# Fitting a nanobody to a HEPN domain protein

The target is a HEPN domain-containing protein from Pseudomonadota, possibly a single domain of it. The site lies across helices and mixes charged side chains with exposed hydrophobic ones.

Target sequence: MLDPRELLDLATELATSSGSAGQNPARRCRAVSTAYYALFHALLRRAADEFVGRRHQGEASYTLLYRGFAHARMKQVCEELDKPSLRPVYRDKLKRAAVSPAVRYLATSFVELQEARHRADYDPEAATSDADAARACLLADFGMKSLDQADTAEIRDILALMLMDQRR

Starting nanobody: QVQLQESGGGLVQPGGSLRLSCAASGSIFRRVTMGWYRQPPGKQREWVATIAGPNLISYADSVKGRFAISRDNAKNTVYLQMNDLKPEDTAVYYCNARRRSTESWGQGTQVTVSS

This is the structural model for those sequences.
């Protein structure tokens, strides 16, 4: 099982210039994608720990729930949370008028990283800069810290919402 | 959109210090990544520093240990403290704000390091 902190450390190494070697564009692009996957797996791990239990790592239920998350659904939820205000359907589902600052920062970080990863992986005209790679690593670290500091009940509700297939 | 206004540039001797300020307008200041870039004479704009969140900071290798970026959310302002300035730091310094695919730039402030 991937450790999100180890992925972030790797992303940071890929993003950092060494004094002995020039940085190549592939390292910068990989730094962006690895940073995204650090935050992505942090969310998945937190959900499996909350809903199945850390003691059950290696059991089928843990892996099945872990694999129940889809990038598109996660982005859809985070885009809603990133808005100035929640639409009524989300307020009803979350039983909240608004989400906490920690959850908003997490949502912002996730959306920003997914879009950055998409450009780095799929846009042949996009040139990932040193600034882009550094930003991706900072966003992932910020997102993971925001996830850790979020109220447990609130983050559990958000993670459950991400598992719901609202469109099938 | 975030609107950005830089200030604090000027003429300084080598080894000196300056503090640049970037006033940001907009209710989403806390949710944007802020940064500083510079454009030396006759060169392309280059990245200097990025700040995301309260304590998440990165610097270009050329300025590490000499420059410090910081953020004051109460004043909607980002700072660049520049110490031990060198002639190669001479440039127009630009503040940058980025959220998703949207990017905003200030007009720039000139920093000249010369005897």

Numbering runs sequentially along each chain, without an antibody scheme. Every structure and binding outcome here is computed rather than measured.

At the start, the binder's CDR2 loop covers target Leu138 and Phe142, while its framework rests near target Ala131. CDR1 and CDR3 reach target Asp82 and Arg135, and CDR3 also meets target Glu79 and Glu115. Each candidate edits the current lead, the best design so far.

## Contacts across the loops

Q: What do R31N in CDR1 and T50V in CDR2 do?

A: Predicted binding is about the same, so the starting design stays. Binder Asn31 lacks the arginine's salt bridge to target Asp82, while binder Val50 keeps target Leu138 and adds Phe142. The pose shifts, costing binder Thr33 its hydrogen bond to target Arg135. Gains and losses may cancel.

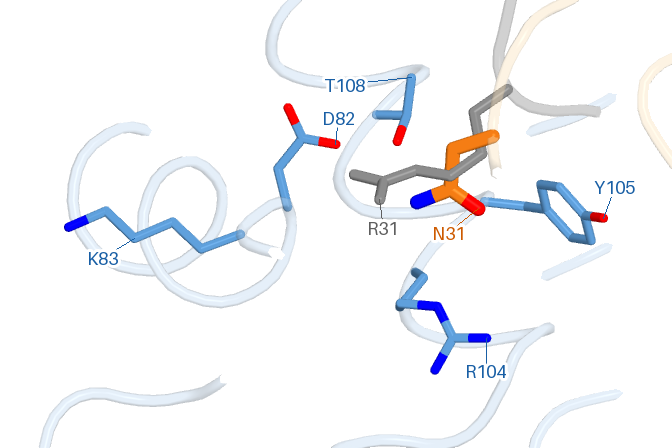
R31N near target Asp82, Arg104 and Tyr105, with the old side chain gray, the new one orange and target residues blue. In every panel, a dashed line is a polar contact in that particular model; the text follows the consensus of the predictions, so the two can differ.

Q: What about F29L in CDR1 with R98Q and S101K in CDR3?

A: This candidate comes out far ahead in the prediction and becomes the current lead. Binder Arg98 paired with target Asp132 but sat near the positive Arg119 and Arg135. Neutral glutamine gives up that pairing and still lies against target Arg135, plausibly relieving repulsion. Binder Leu29 has no steady contact and Lys101 only grazes the target, but no edit is tested alone.

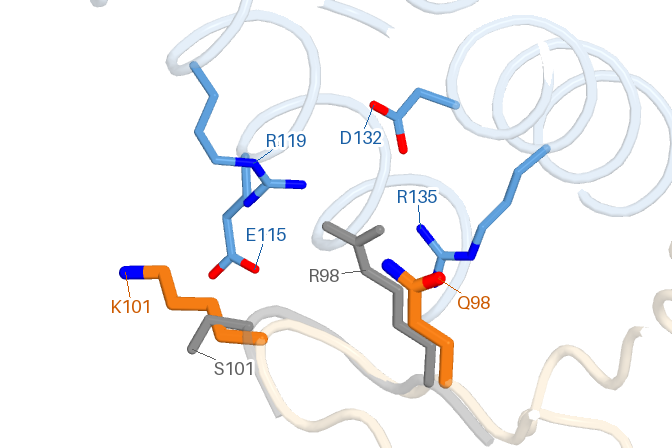
R98Q and S101K with target Glu115, Arg119, Asp132 and Arg135.

Q: How does L56R in CDR2 fare?

A: Predicted binding is far weaker. Binder Leu56 lay against target Asp141, Phe142 and Lys145, and with arginine the model finds no reliable pose. Losing hydrophobic packing and placing a positive charge near a lysine are possible reasons.

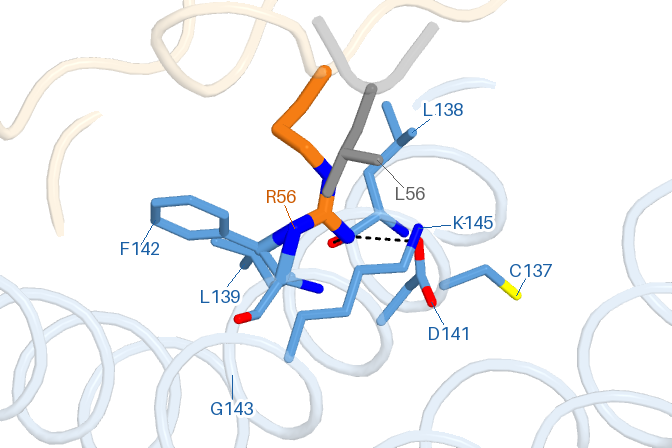
L56R beside target Asp141, Phe142 and Lys145.

## The acidic patch

Q: What follows from Q98P, R99K and R100M in CDR3?

A: The candidate is far less likely to bind, by the model, and cannot be placed with confidence. In the current lead, binder Arg99 pairs with target Asp82, and binder Arg100 with target Asp82 and Glu115. Methionine cannot form salt bridges, and proline may distort the loop.

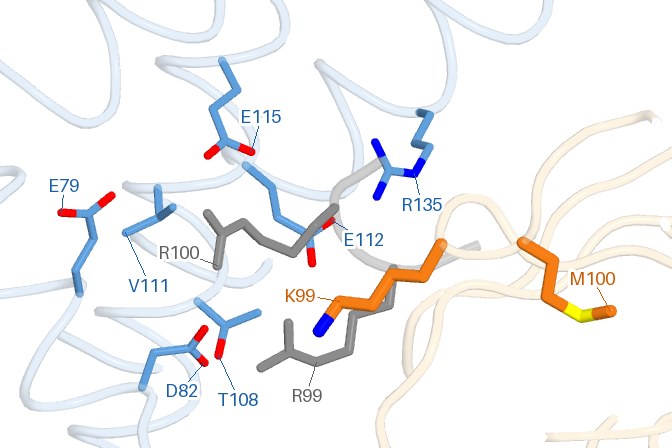
R100M and R99K laid onto the current lead's pose, near target Glu79, Asp82 and Glu115.

Q: And R31K, G53Y and R99H, one in each loop?

A: Together they are expected to hurt greatly, leaving the pose uncertain. Binder Arg31 and Arg99 both paired with target Asp82. Lysine has a shorter reach and histidine is mostly neutral, while tyrosine may crowd the spot where binder Gly53 brushed target Phe142.

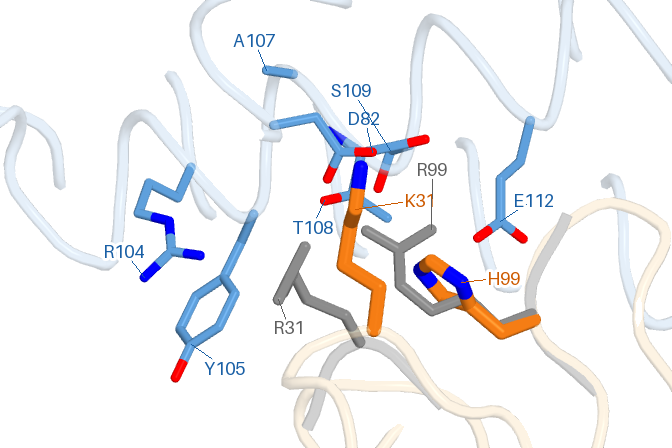
R31K and R99H laid onto the current lead's pose, near target Asp82 and Tyr105.

## The hydrophobic patch and its neighbors

Q: How does CDR2 respond to I57L and S58W?

A: The pair falls far behind in the prediction, with no dependable pose. Binder Ser58 rested on target Leu138, which binder Ile57 only skimmed. Tryptophan may be too large here.

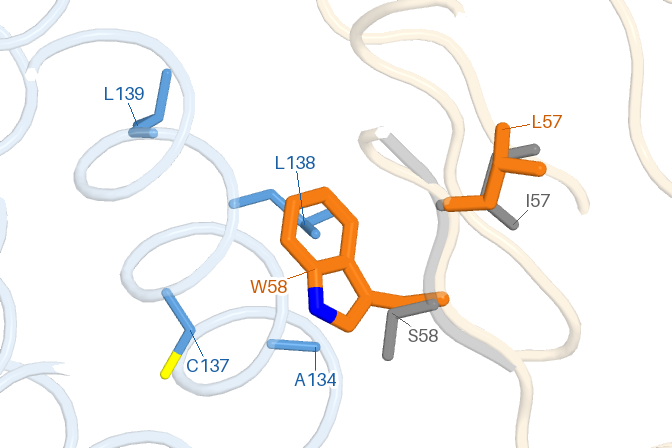
S58W and I57L laid onto the current lead's pose, near target Ala134 and Leu138.

Q: What does G53N in CDR2 do alone?

A: Modelled binding is much weaker, and no clear pose emerges. Binder Gly53's faint contact with target Phe142 does not explain this. The loop may need glycine's small size or unusual backbone angles.

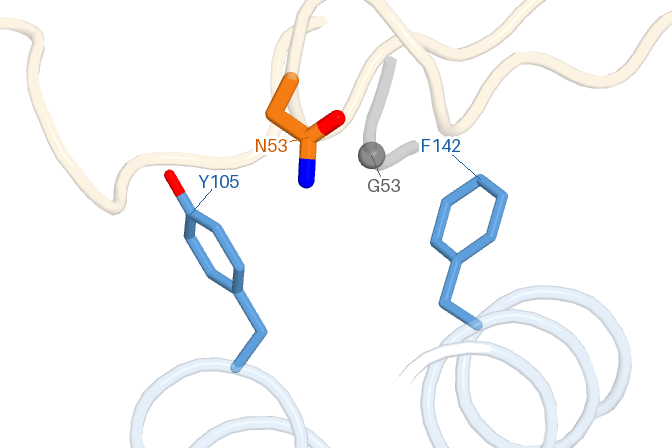
G53N with target Tyr105 and Phe142.

Q: What happens with T33D in CDR1 plus R99K and R100H in CDR3?

A: By the model, binding is far less likely, and the pose is unresolved. Binder Thr33 hydrogen-bonded to target Arg135. Aspartate could in principle pair with that arginine, but the other edits replace both CDR3 arginines that bridged to the acidic patch, so the cause is unclear.

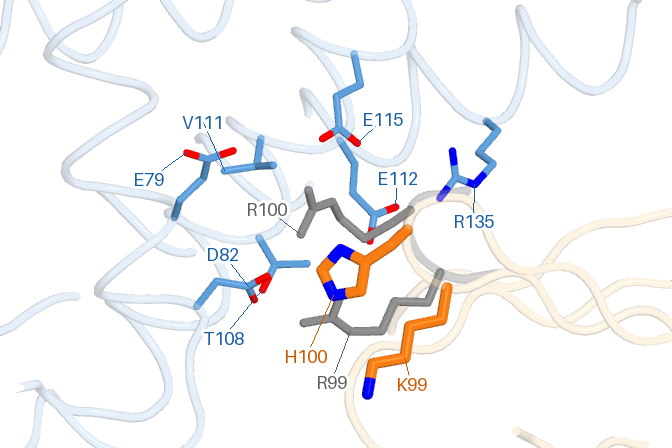
R100H and R99K laid onto the current lead's pose, near target Asp82, Glu112 and Glu115.

Q: How do L56V in CDR2 and R99K in CDR3 fare?

A: They come out far behind in the prediction, without a trustworthy pose. Both keep their chemical class but shorten the side chain, so valine may fall short of target Phe142, or lysine of target Asp82.

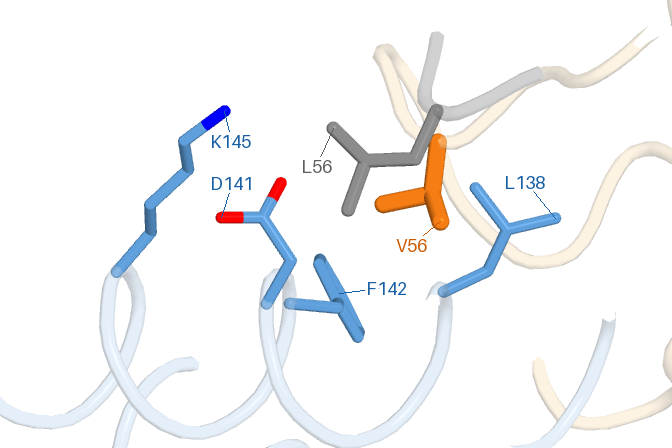
L56V beside target Asp141, Phe142 and Lys145.

Q: What does S58W do by itself?

A: It is expected to hurt badly, and the model cannot settle on a pose. This edit therefore does harm without I57L, supporting the idea that space beside target Leu138 is limited.

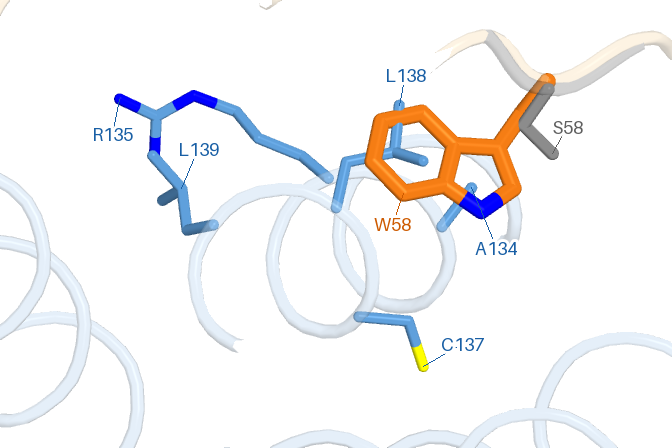
S58W laid onto the current lead's pose, near target Ala134 and Leu138.

Q: What about R31K in CDR1 with P54V in CDR2?

A: Predicted binding is far weaker, with no reliable placement. Binder Arg31 contacted target Asp82 and Tyr105, and binder Pro54 leaned on target Phe142. Either edit, or both, could be responsible.

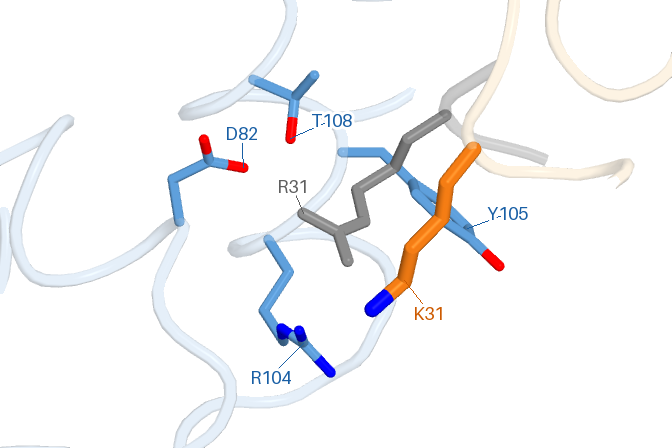
R31K laid onto the current lead's pose, near target Asp82, Arg104 and Tyr105.

Q: And P54D alone?

A: It comes out ahead in the prediction and joins the current lead. Binder Asp54 gives up proline's contact with target Phe142 and finds no steady partner, so contacts do not explain the gain. Aspartate may suit an exposed turn.

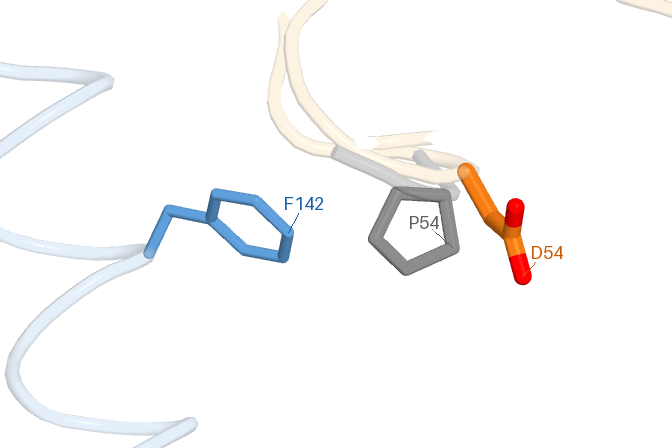
P54D with target Phe142.

## The loops in combination

Q: What comes of R30S and R31F in CDR1 with L56R in CDR2?

A: The model makes this candidate far less likely to bind. Binder positions 30 and 31 lose their contacts, including those with target Tyr105 and Asp82. Binder Arg56 gains a salt bridge to target Asp141 but loses leucine's packing against target Phe142 and Lys145. L56R is a likely contributor, given its result alone.

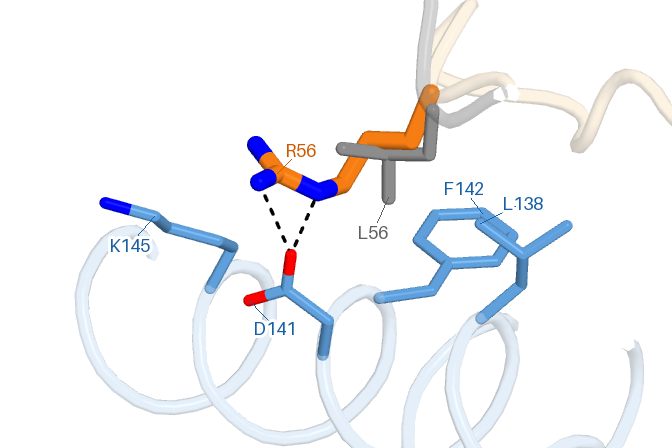
L56R with target Leu138, Asp141, Phe142 and Lys145.

Q: How do T33I, L56I and R99F, one in each loop, compare?

A: They land far behind in the prediction, and the pose is uncertain. Binder Ile33 lacks threonine's hydroxyl for bonding to target Arg135, and binder Phe99 cannot form a salt bridge with target Asp82. Binder Ile56 may also pack differently from leucine.

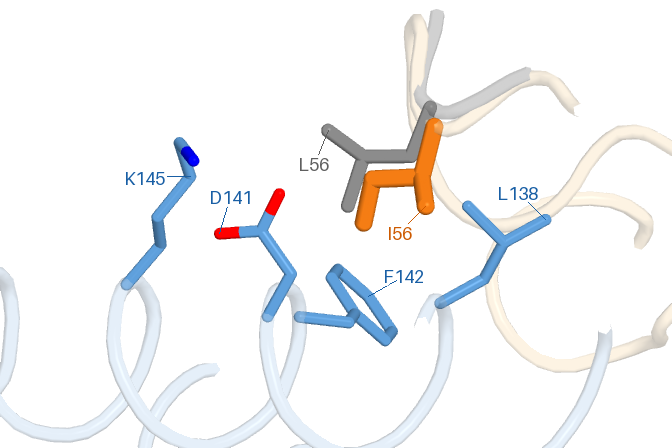
L56I laid onto the current lead's pose, near target Asp141, Phe142 and Lys145.

Q: What about G53W in CDR2 with Q98D and R100H in CDR3?

A: Expected binding is much weaker, and no convincing pose appears. Binder Asp98 might attract target Arg135, but tryptophan replaces a glycine that already seems sensitive, and histidine is unlikely to keep the salt bridges to target Asp82 and Glu115.

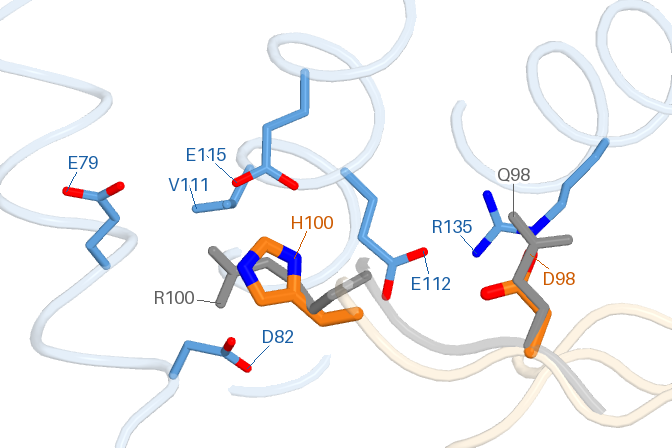
R100H and Q98D laid onto the current lead's pose, near target Asp82, Glu115 and Arg135.

Q: What do R31F in CDR1 and Q98E in CDR3 do?

A: Predicted binding is stronger, and this becomes the current lead. Where glutamine only rested against target Arg135, binder Glu98 adds a salt bridge and a backbone hydrogen bond. Binder Phe31 has no steady contact, and positions 31 and 100 lose their bridges to target Asp82. However, binder Val32 gains target Thr108 and Leu139, and binder Leu29 gains a backbone hydrogen bond with target Tyr105. Charge pairing and a resettled CDR1 may both contribute.

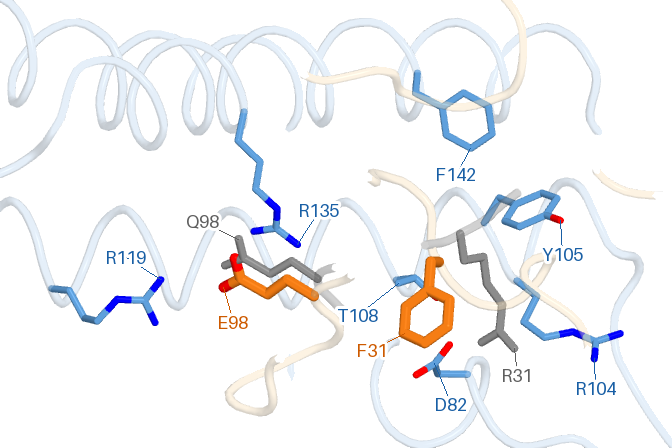
R31F and Q98E with target Asp82, Tyr105, Arg119 and Arg135.

Q: How do A52L and L56R in CDR2 fare with E98R in CDR3?

A: The combination is expected to hurt greatly. Binder Leu52 extends alanine's contact with target Leu138 to Leu139 and Phe142. Binder Arg56 pairs with target Asp141 but sits near Lys145, and binder Arg98 pairs with target Asp132 but faces Arg119 and Arg135. Repulsion, the lost bridge to target Arg135 and lost CDR1 contacts may outweigh the gains.

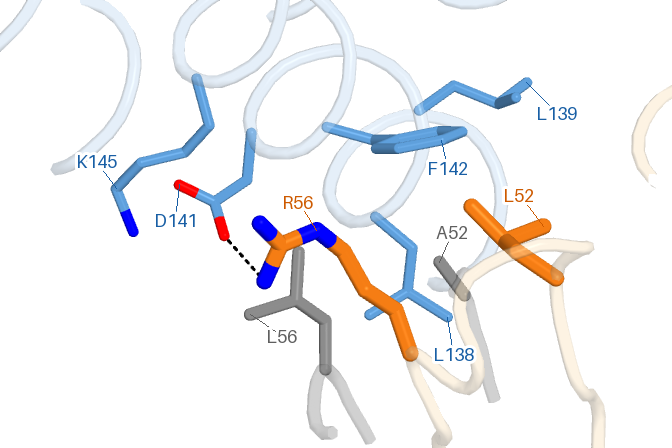
L56R and A52L with target Leu138, Leu139, Asp141, Phe142 and Lys145.

## The whole interface

The best design carries F29L, R31F, P54D, R98E and S101K. It comes out far ahead of the start in the prediction, with a confidently modelled interface.

Final nanobody: QVQLQESGGGLVQPGGSLRLSCAASGSILRFVTMGWYRQPPGKQREWVATIAGDNLISYADSVKGRFAISRDNAKNTVYLQMNDLKPEDTAVYYCNAERRKTESWGQGTQVTVSS

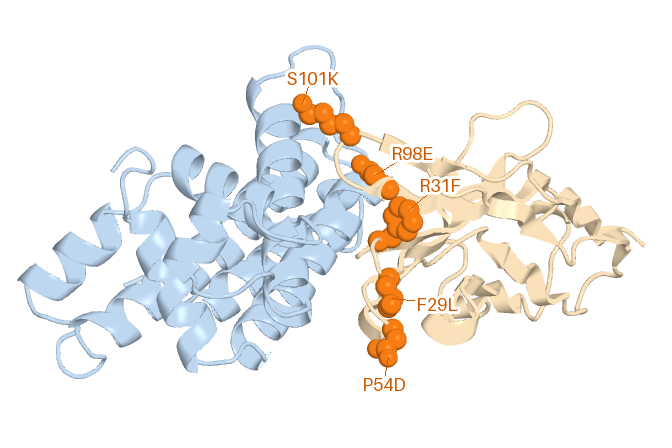
The final complex, with the target pale blue, the binder pale orange and side chains that differ from the start as orange spheres.

The predictions favor matching charge locally. Target Arg135 is best met by binder Glu98, with Thr33 as a hydrogen-bonding partner. The target's acidic Glu79, Asp82 and Glu115 suit binder Arg99 and Arg100. Every candidate replacing either fell far behind, though always alongside other edits.

Hydrophobic packing carries much of the remaining modelled interface. Binder Val32, Thr50, Ala52 and Leu56 cover the patch formed by target Leu138, Leu139 and Phe142, while the binder's framework aromatics Tyr37 and Trp47 rest around target Ala131. Binder position 54 prefers aspartate to proline, and position 31 need not stay arginine.

The predictions argue against enlarging binder Gly53, putting tryptophan at 58 or replacing Leu56. They also disfavor arginine at binder positions 56 and 98, where a salt bridge comes with a positive target residue close by.